Nanobody variants against a bacterial SH3 domain-containing protein

Target, a bacterial SH3 domain-containing protein: MQALITTAHHTDYPNPIAFRAGERVSIGHEDDEFPCWVRTLTADGNEGWAPLSLLTLAAEGEALAQQDYTARELDVVVGERVRVERELAGWLWAHNEAGQSGWIPASAIAPVS

Starting nanobody, numbered sequentially: QVQLVESGGGVVQPGRSLRLSCAASGFIFSVSYMGWYRQAPGKQRELVASISGSGGTTNYADSVKGRFTISRDNSKNTMYLQMNSLKPEDTAVYYCARIELPPLGRRPGKVYWGQGTQVTVSS

The predicted pose of the binder on its target:
């Protein structure tokens, strides 16, 4: 889907969590309000929320990643056009015209008139 | 303006059903993560059910699993909550919500609320 940025988004997250398919991660509690997210610790010591649907329980407190994932966000400015690939929990995985990709909030795009 | 307008609430007897609707406007509904929250008197607002923009992924609170069904019609910009086998503990104001959770979970999510519709389950 092609979309027009109507609200700018600028990330201040310098080291987003990421993992690759087949990677073993440590998992903690699910988010109480949004149980599709689980606290995840990767082997390099990074920590963050990741989608539970991408993980398969391997042992108590540990899981195997079923897919590549990154929490990387994409900086976007008003008037920019992006291609939206998928949605997760109100965020959109988007591609800019420079070939960069990352998550933007769904509120960054609005119906064009 | 983002607008979320709930309808379908009312007073019903235990064991009966209600269907709530949420009419949405002012945003791209088909890519928006949506949900139903409820707030009983004296309690905190709680997530009842949520649904992905495509409708392919749904989640439910344990207290309603198997009785409530969330759905959406992206051609009508409308979300629904089918509430079956209603119990007195389901009595609450039900809110349509547009939800944005950060992928990292390191900052509070943003939730855009509707006005709410009252559901009362009593004899």
């Amino acid at each position: 889907m092609q979309a027009l940025i109507t609200t700018a988004h600028h990330t201040d997250y310098p080291n987003p969590i990421a993992f690759r398919a087949g990677e073993r991660v440590s998992i903690g509690h699910e988010d109480d309000e949004f149980p599709c997210w689980v606290r995840t610790l990767t082997a390099d010591g990074n920590e963050g929320w990741a989608p539970l649907s991408l993980l398969t329980l391997a042992a108590e407190g540990e899981a195997l990643a079923q897919q590549d994932y990154t929490a990387r966000e994409l900086d976007v400015v008003v008037g920019e056009r992006v291609r939206v690939e998928r949605e997760l929990a109100g965020w959109l995985w988007a591609h800019n015209e420079a070939g960069q990709s990352g998550w933007i909030p769904a509120s960054a795009i609005a119906p064009v008139s | 303006q983002v607008q979320l307008v709930e309808s379908g609430g009312g007073v019903v007897q235990p064991g009966r059903s209600l269907r709530l609707s949420c009419a949405a406007s002012g945003f791209i509904f088909s890519v928006s993560y949506m949900g139903w929250y409820r707030q009983a008197p004296g309690k905190q607002r709680e997530l009842v059910a949520s649904i992905s923009g495509s409708g392919g992924t749904t989640n439910y609170a344990d207290s309603v699993k198997g009785r409530f069904t969330i759905s959406r019609d992206n051609s009508k910009n409308t979300m629904y909550l089918q509430m079956n086998s209603l119990k007195p503990e389901d009595t609450a104001v039900y809110y349509c919500a547009r939800i944005e959770l950060p992928p990292l979970g390191r900052r509070p999510g943003k939730v855009y609320w509707g006005q709410g519709t009252q559901v009362t389950v009593s004899s």

All structures and binding outcomes here were computed by a model, and none was measured.

Step 1 made three changes in CDR3: L101F, P102L and G105Y. The starting design had no reliable bound pose, so the old residues' contacts were unknown. Predicted binding was weaker, and the start remained the parent. The variant could not be placed either, leaving the loss unexplained.

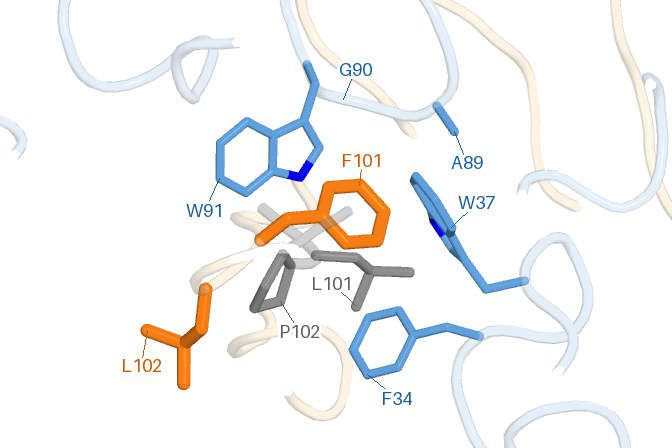
L101F and P102L near target F34, W37 and W91, with old side chains gray, new ones orange and target residues blue. Throughout, dashed lines are the polar contacts of just the one model drawn; the discussion ignores those that don't recur across predictions.

Step 2, I99E, put an acid in place of a CDR3 isoleucine whose contacts were likewise unknown. The predicted effect was negative, again with no dependable pose to interpret.

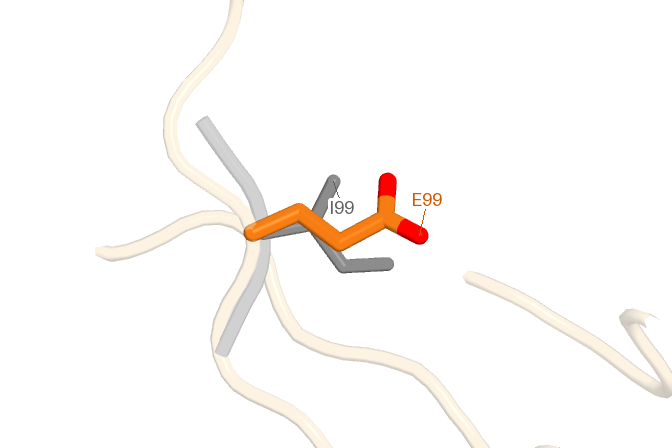
I99E, with the old binder laid onto the new pose and no target residue close enough to draw.

Step 3 combined L101S, L104Y and G109A in the same unplaced loop. Predicted binding improved, and this variant became the parent. It had a defined pose: S101 lay against target F34 and formed a backbone-to-backbone hydrogen bond with A89, while Y104 rested on target Y13 and W49. A109 made no lasting contact. The loop may have fitted this aromatic surface better, but no single change could be credited.

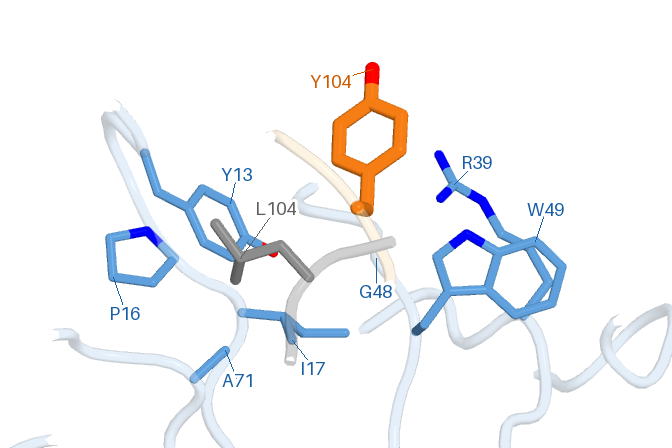
L104Y near target Y13 and W49.

Step 4 joined G26E and Y33E in CDR1 with S101R. G26 had grazed target P111, Y33 had covered target F34, A89 and G90, and S101 had met F34 and A89. Predicted binding was much weaker, and the pose became uncertain. Replacing a ring with an acid on a nonpolar patch was a plausible cause, though it was not tested alone.

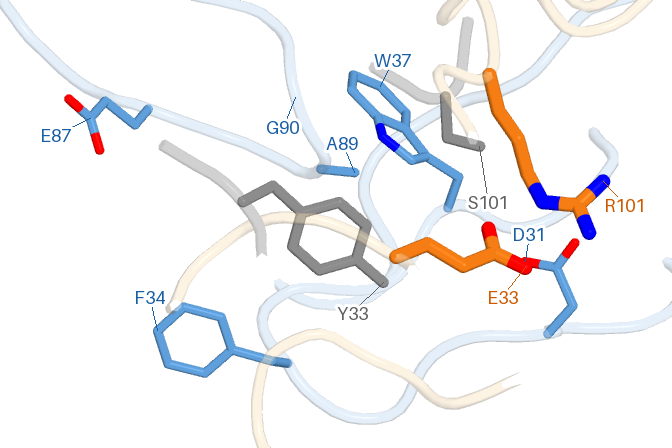
S101R and Y33E near target D31, F34, E87 and A89.

Step 5 tried G53T in CDR2, where the glycine backbone had hydrogen-bonded to target E87. By the model, the variant was far less likely to bind, and it had no clear placement. Threonine's branched side chain may have crowded the site or disfavored a backbone shape open to glycine.

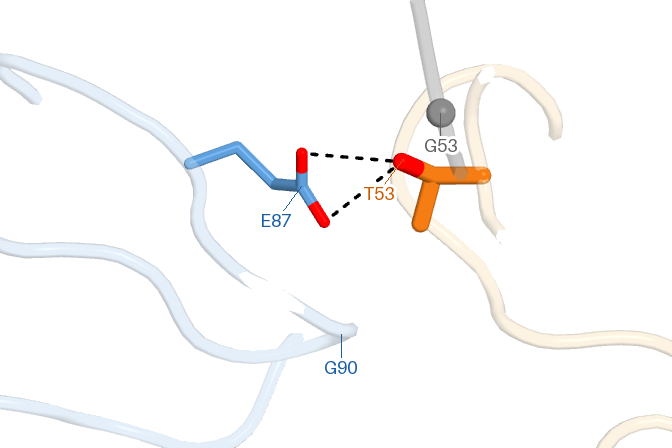
G53T near target E87 and G90.

Step 6 made N59V in CDR2 with S101Y and P102M in CDR3. On the target, N59 had touched P35, S101 had engaged F34 and A89, and P102 had leaned on W91. Predicted binding was greatly reduced. No trustworthy pose remained to distinguish the effects of added bulk from the loss of proline's rigidity.

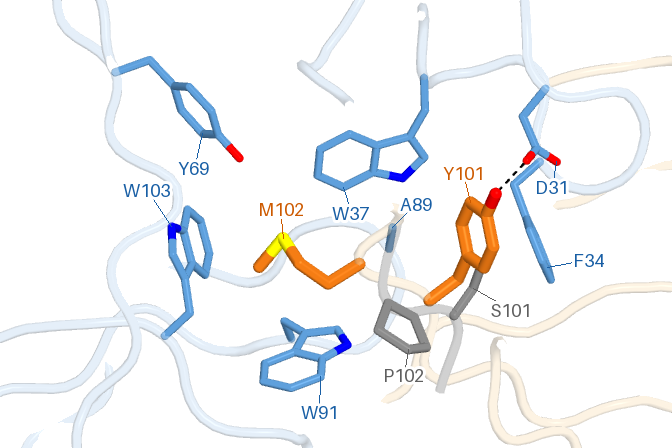
S101Y and P102M near target F34, W37 and W91.

Step 7, E100D, shortened a CDR3 glutamate that had hydrogen-bonded to both the backbone and side chain of target S107. The predicted effect was strongly negative, and the model could no longer place the binder. Since the charge was retained, reach and geometry probably mattered at this target helix.

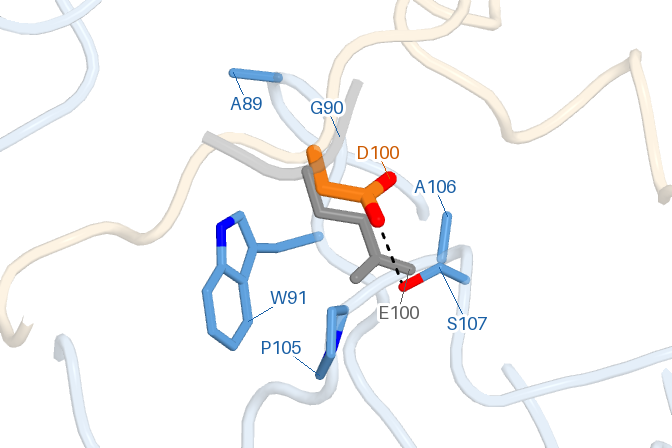
E100D near target A106 and S107.

Step 8, Y104S, removed the CDR3 ring that had rested on target Y13 and W49. Predicted binding was stronger, and the change was carried forward. S104 kept the Y13 contact, and its neighbors gained target partners: E100 reached G90, the S101 backbone hydrogen-bonded to W37, and P103 met W103. The smaller residue may have let the loop seat more closely.

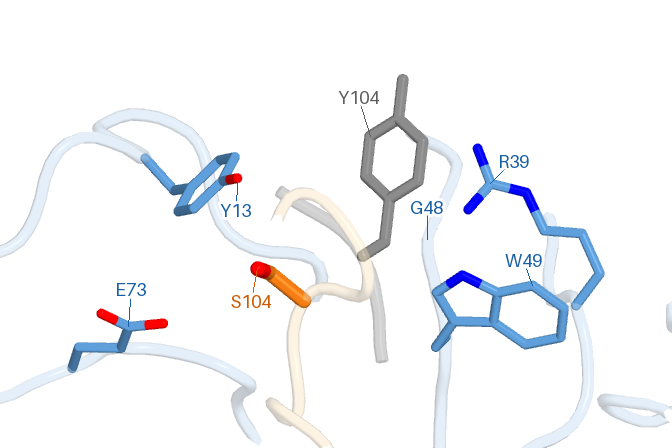
Y104S near target Y13 and W49.

Step 9 paired S101G with P103Y. S101 had touched target F34 and hydrogen-bonded to W37 and A89, while P103 had nestled among target W37, A71, W91 and W103. Predicted binding was sharply reduced. G101 kept the A89 bond and added one to W91, but lost F34 and W37. Y103 lay against target E73 and W91 only. Framework residues Y37 and L47 also lost contacts at target E33 and F34, suggesting a disturbance beyond the loop.

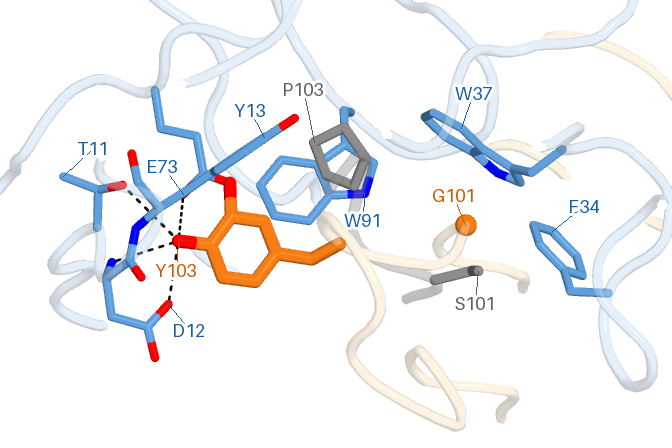
P103Y and S101G near target F34, W37, E73 and W91.

Step 10 placed P103Y in that same tryptophan cluster, now with G105S at a glycine that had brushed target W49. The model rated this variant much less likely to bind. Y103 retained proline's partners and added others, including hydrogen bonds to target Y69, A71 and W103, while S105 had no stable partner. The S101 backbone traded its bond to target W37 for one to W91. The contacts did not clearly explain the loss, though proline may have helped hold the loop's shape.

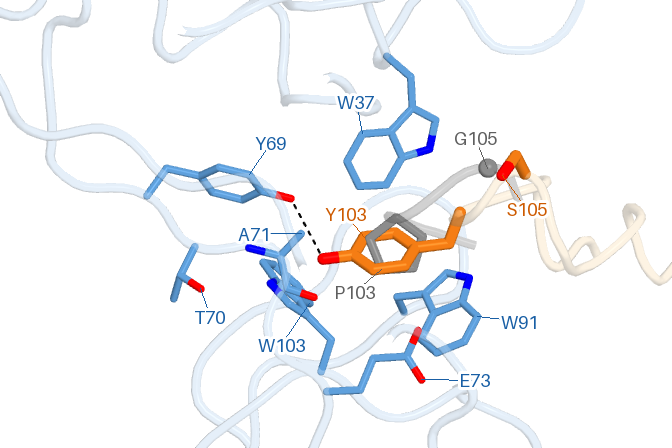
P103Y and G105S near target W37, Y69, W91 and W103.

Step 11 combined G53H, I99W and S104I, at residues that had contacted target E87, F34 and Y13, respectively. Predicted binding was far weaker, with no reliable pose. All three changes added bulk, and step 5 suggested that losing G53 alone might have sufficed.

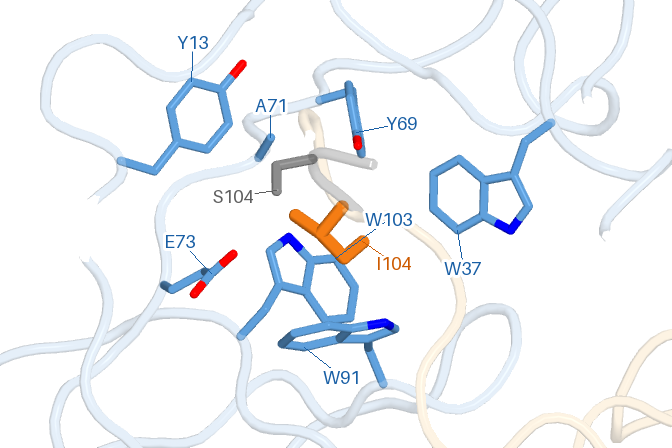
S104I near target Y13 and E73.

Step 12 introduced P102F and S104V, where proline had touched target W91 and serine target Y13. A large negative effect was predicted, and the binder's position was unresolved. The larger hydrophobic residues may have distorted the CDR3 tip.

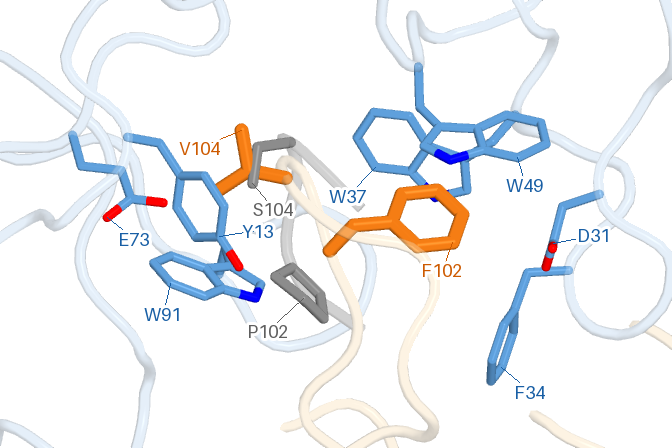
P102F and S104V near target Y13 and W91.

Step 13 tested Y33L at the CDR1 tyrosine covering target F34, A89 and G90. Predicted binding was reduced. Leucine kept F34 and A89 but missed G90, as did binder E100, and framework Y37 lost its hydrogen bond to target E33. A flat ring apparently suited this patch better than a branched chain.

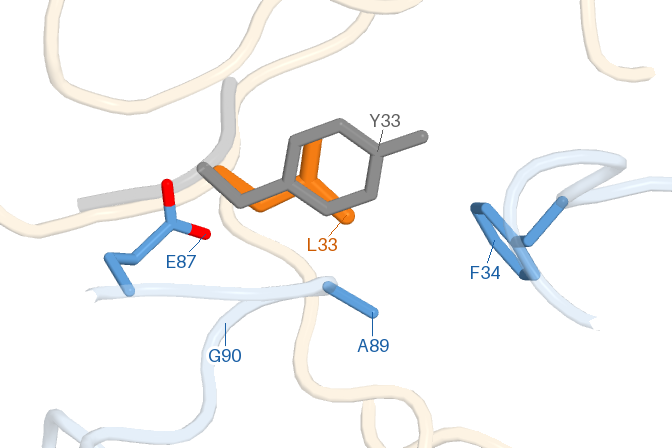
Y33L near target F34, A89 and G90.

Step 14 made S104N and Y112L in CDR3. S104 had touched target Y13, and Y112 had only skimmed target S107. Predicted binding was essentially unchanged, and the parent was kept. N104 still met Y13, L112 had no persistent contact, and contacts elsewhere were both gained and lost. Both positions seemed to allow some variation.

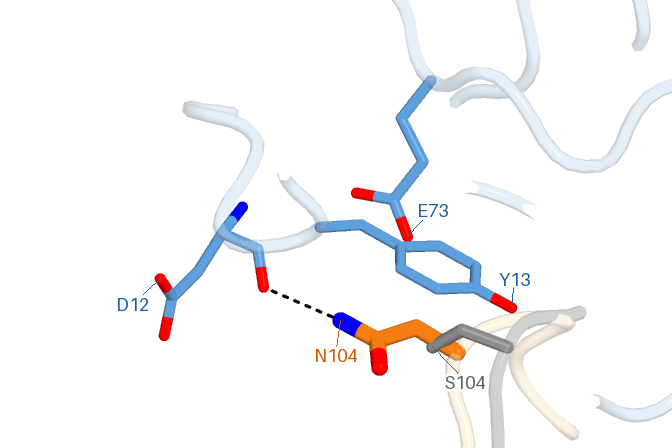
S104N near target D12, Y13 and E73.

Step 15, P102W, replaced only the proline lying against target W91. Predicted binding was much weaker. W102 touched target W91 and E73, but neighboring S101 lost its hydrogen bonds to target W37. This suggested that the compact, rigid proline helped position its neighbor, consistent with steps 6 and 12.

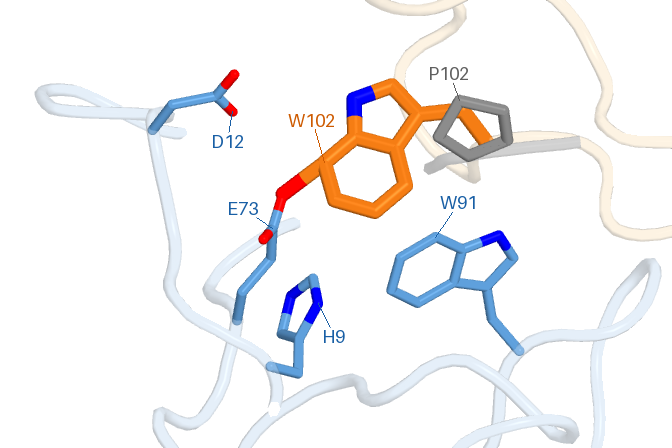
P102W near target E73 and W91.

Step 16 paired S101R with R107P in CDR3. S101 had engaged target F34, W37 and A89, while R107 had formed salt bridges with target D12 and E73 and a backbone hydrogen bond to Y13. Predicted binding was much stronger, and the variant became the parent. R101 kept the A89 backbone bond, lay along target F34, W37 and W49, and formed a salt bridge with D31. P107 made no steady contact. Arginine's long chain and flat cationic tip plausibly suited an aromatic site with an acid nearby, and proline may have stiffened the loop, but their effects were not separated. The loss in step 4 now seemed more likely to lie with its CDR1 changes, although that parent differed.

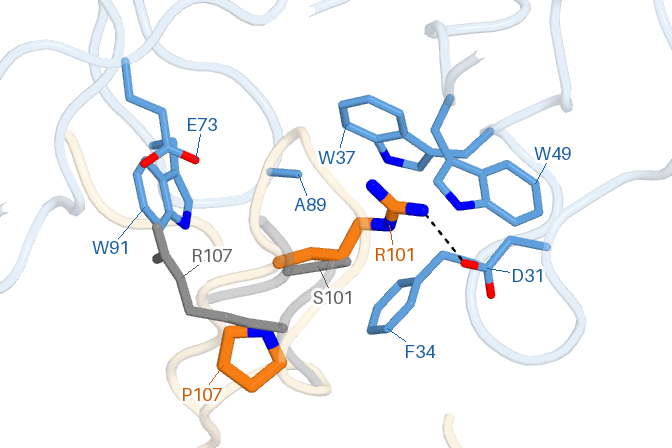
S101R and R107P near target D31, F34, W37, W49 and E73.

Step 17, I99Y, enlarged the CDR3 isoleucine resting on target F34. The predicted effect was strongly negative, and no dependable pose emerged. Together with the glutamate and tryptophan variants, this suggested a preference for a moderately sized nonpolar side chain.

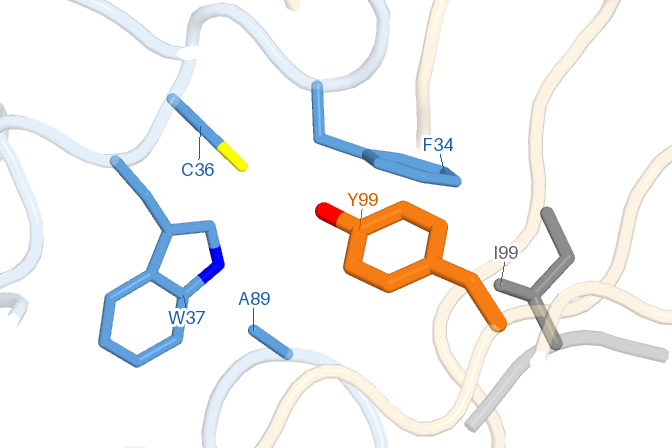
I99Y near target F34, C36 and W37.

The best design was the step 16 variant, which differed from the start by L101R, L104S, R107P and G109A. Its interface was confidently modelled, and its predicted binding was far stronger than that of the start.

Final sequence: QVQLVESGGGVVQPGRSLRLSCAASGFIFSVSYMGWYRQAPGKQRELVASISGSGGTTNYADSVKGRFTISRDNSKNTMYLQMNSLKPEDTAVYYCARIERPPSGRPPAKVYWGQGTQVTVSS

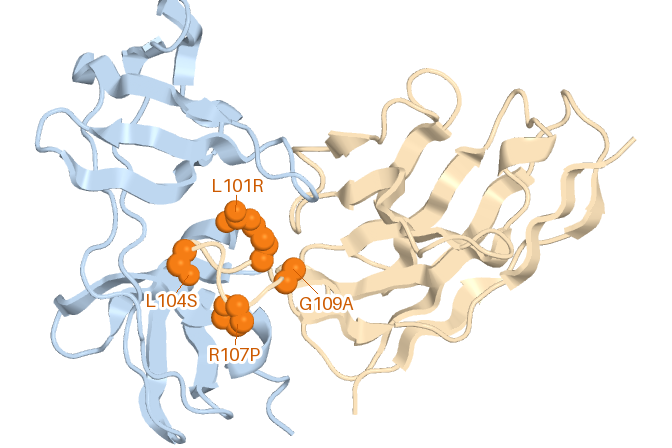
The final complex, with the target pale blue, the binder pale orange and side chains that differ from the start as orange spheres.

Against this target, the predictions favored an interface centered on binder positions 99 to 104. They preferred isoleucine at 99 against target F34, a glutamate at 100 long enough to hydrogen-bond to target A106 and S107, and arginine at 101, in company with proline at 107, spanning the target's aromatic residues to D31. Prolines at 102 and 103 suited the tryptophan cluster around target W91, and a small polar residue at 104 suited target Y13. Support came from tyrosine at 33 beside target A89 and glycine at 53 beside target E87. Binder I28, V31, Y37 and L47 also contacted the target but were never varied.

The predictions disfavored shortening E100, replacing G53 or either central proline, removing the ring at 33, and placing aromatic bulk at 99 or 104. Although the target surface was rich in rings, the model favored a compact CDR3 tip over one with rings of its own.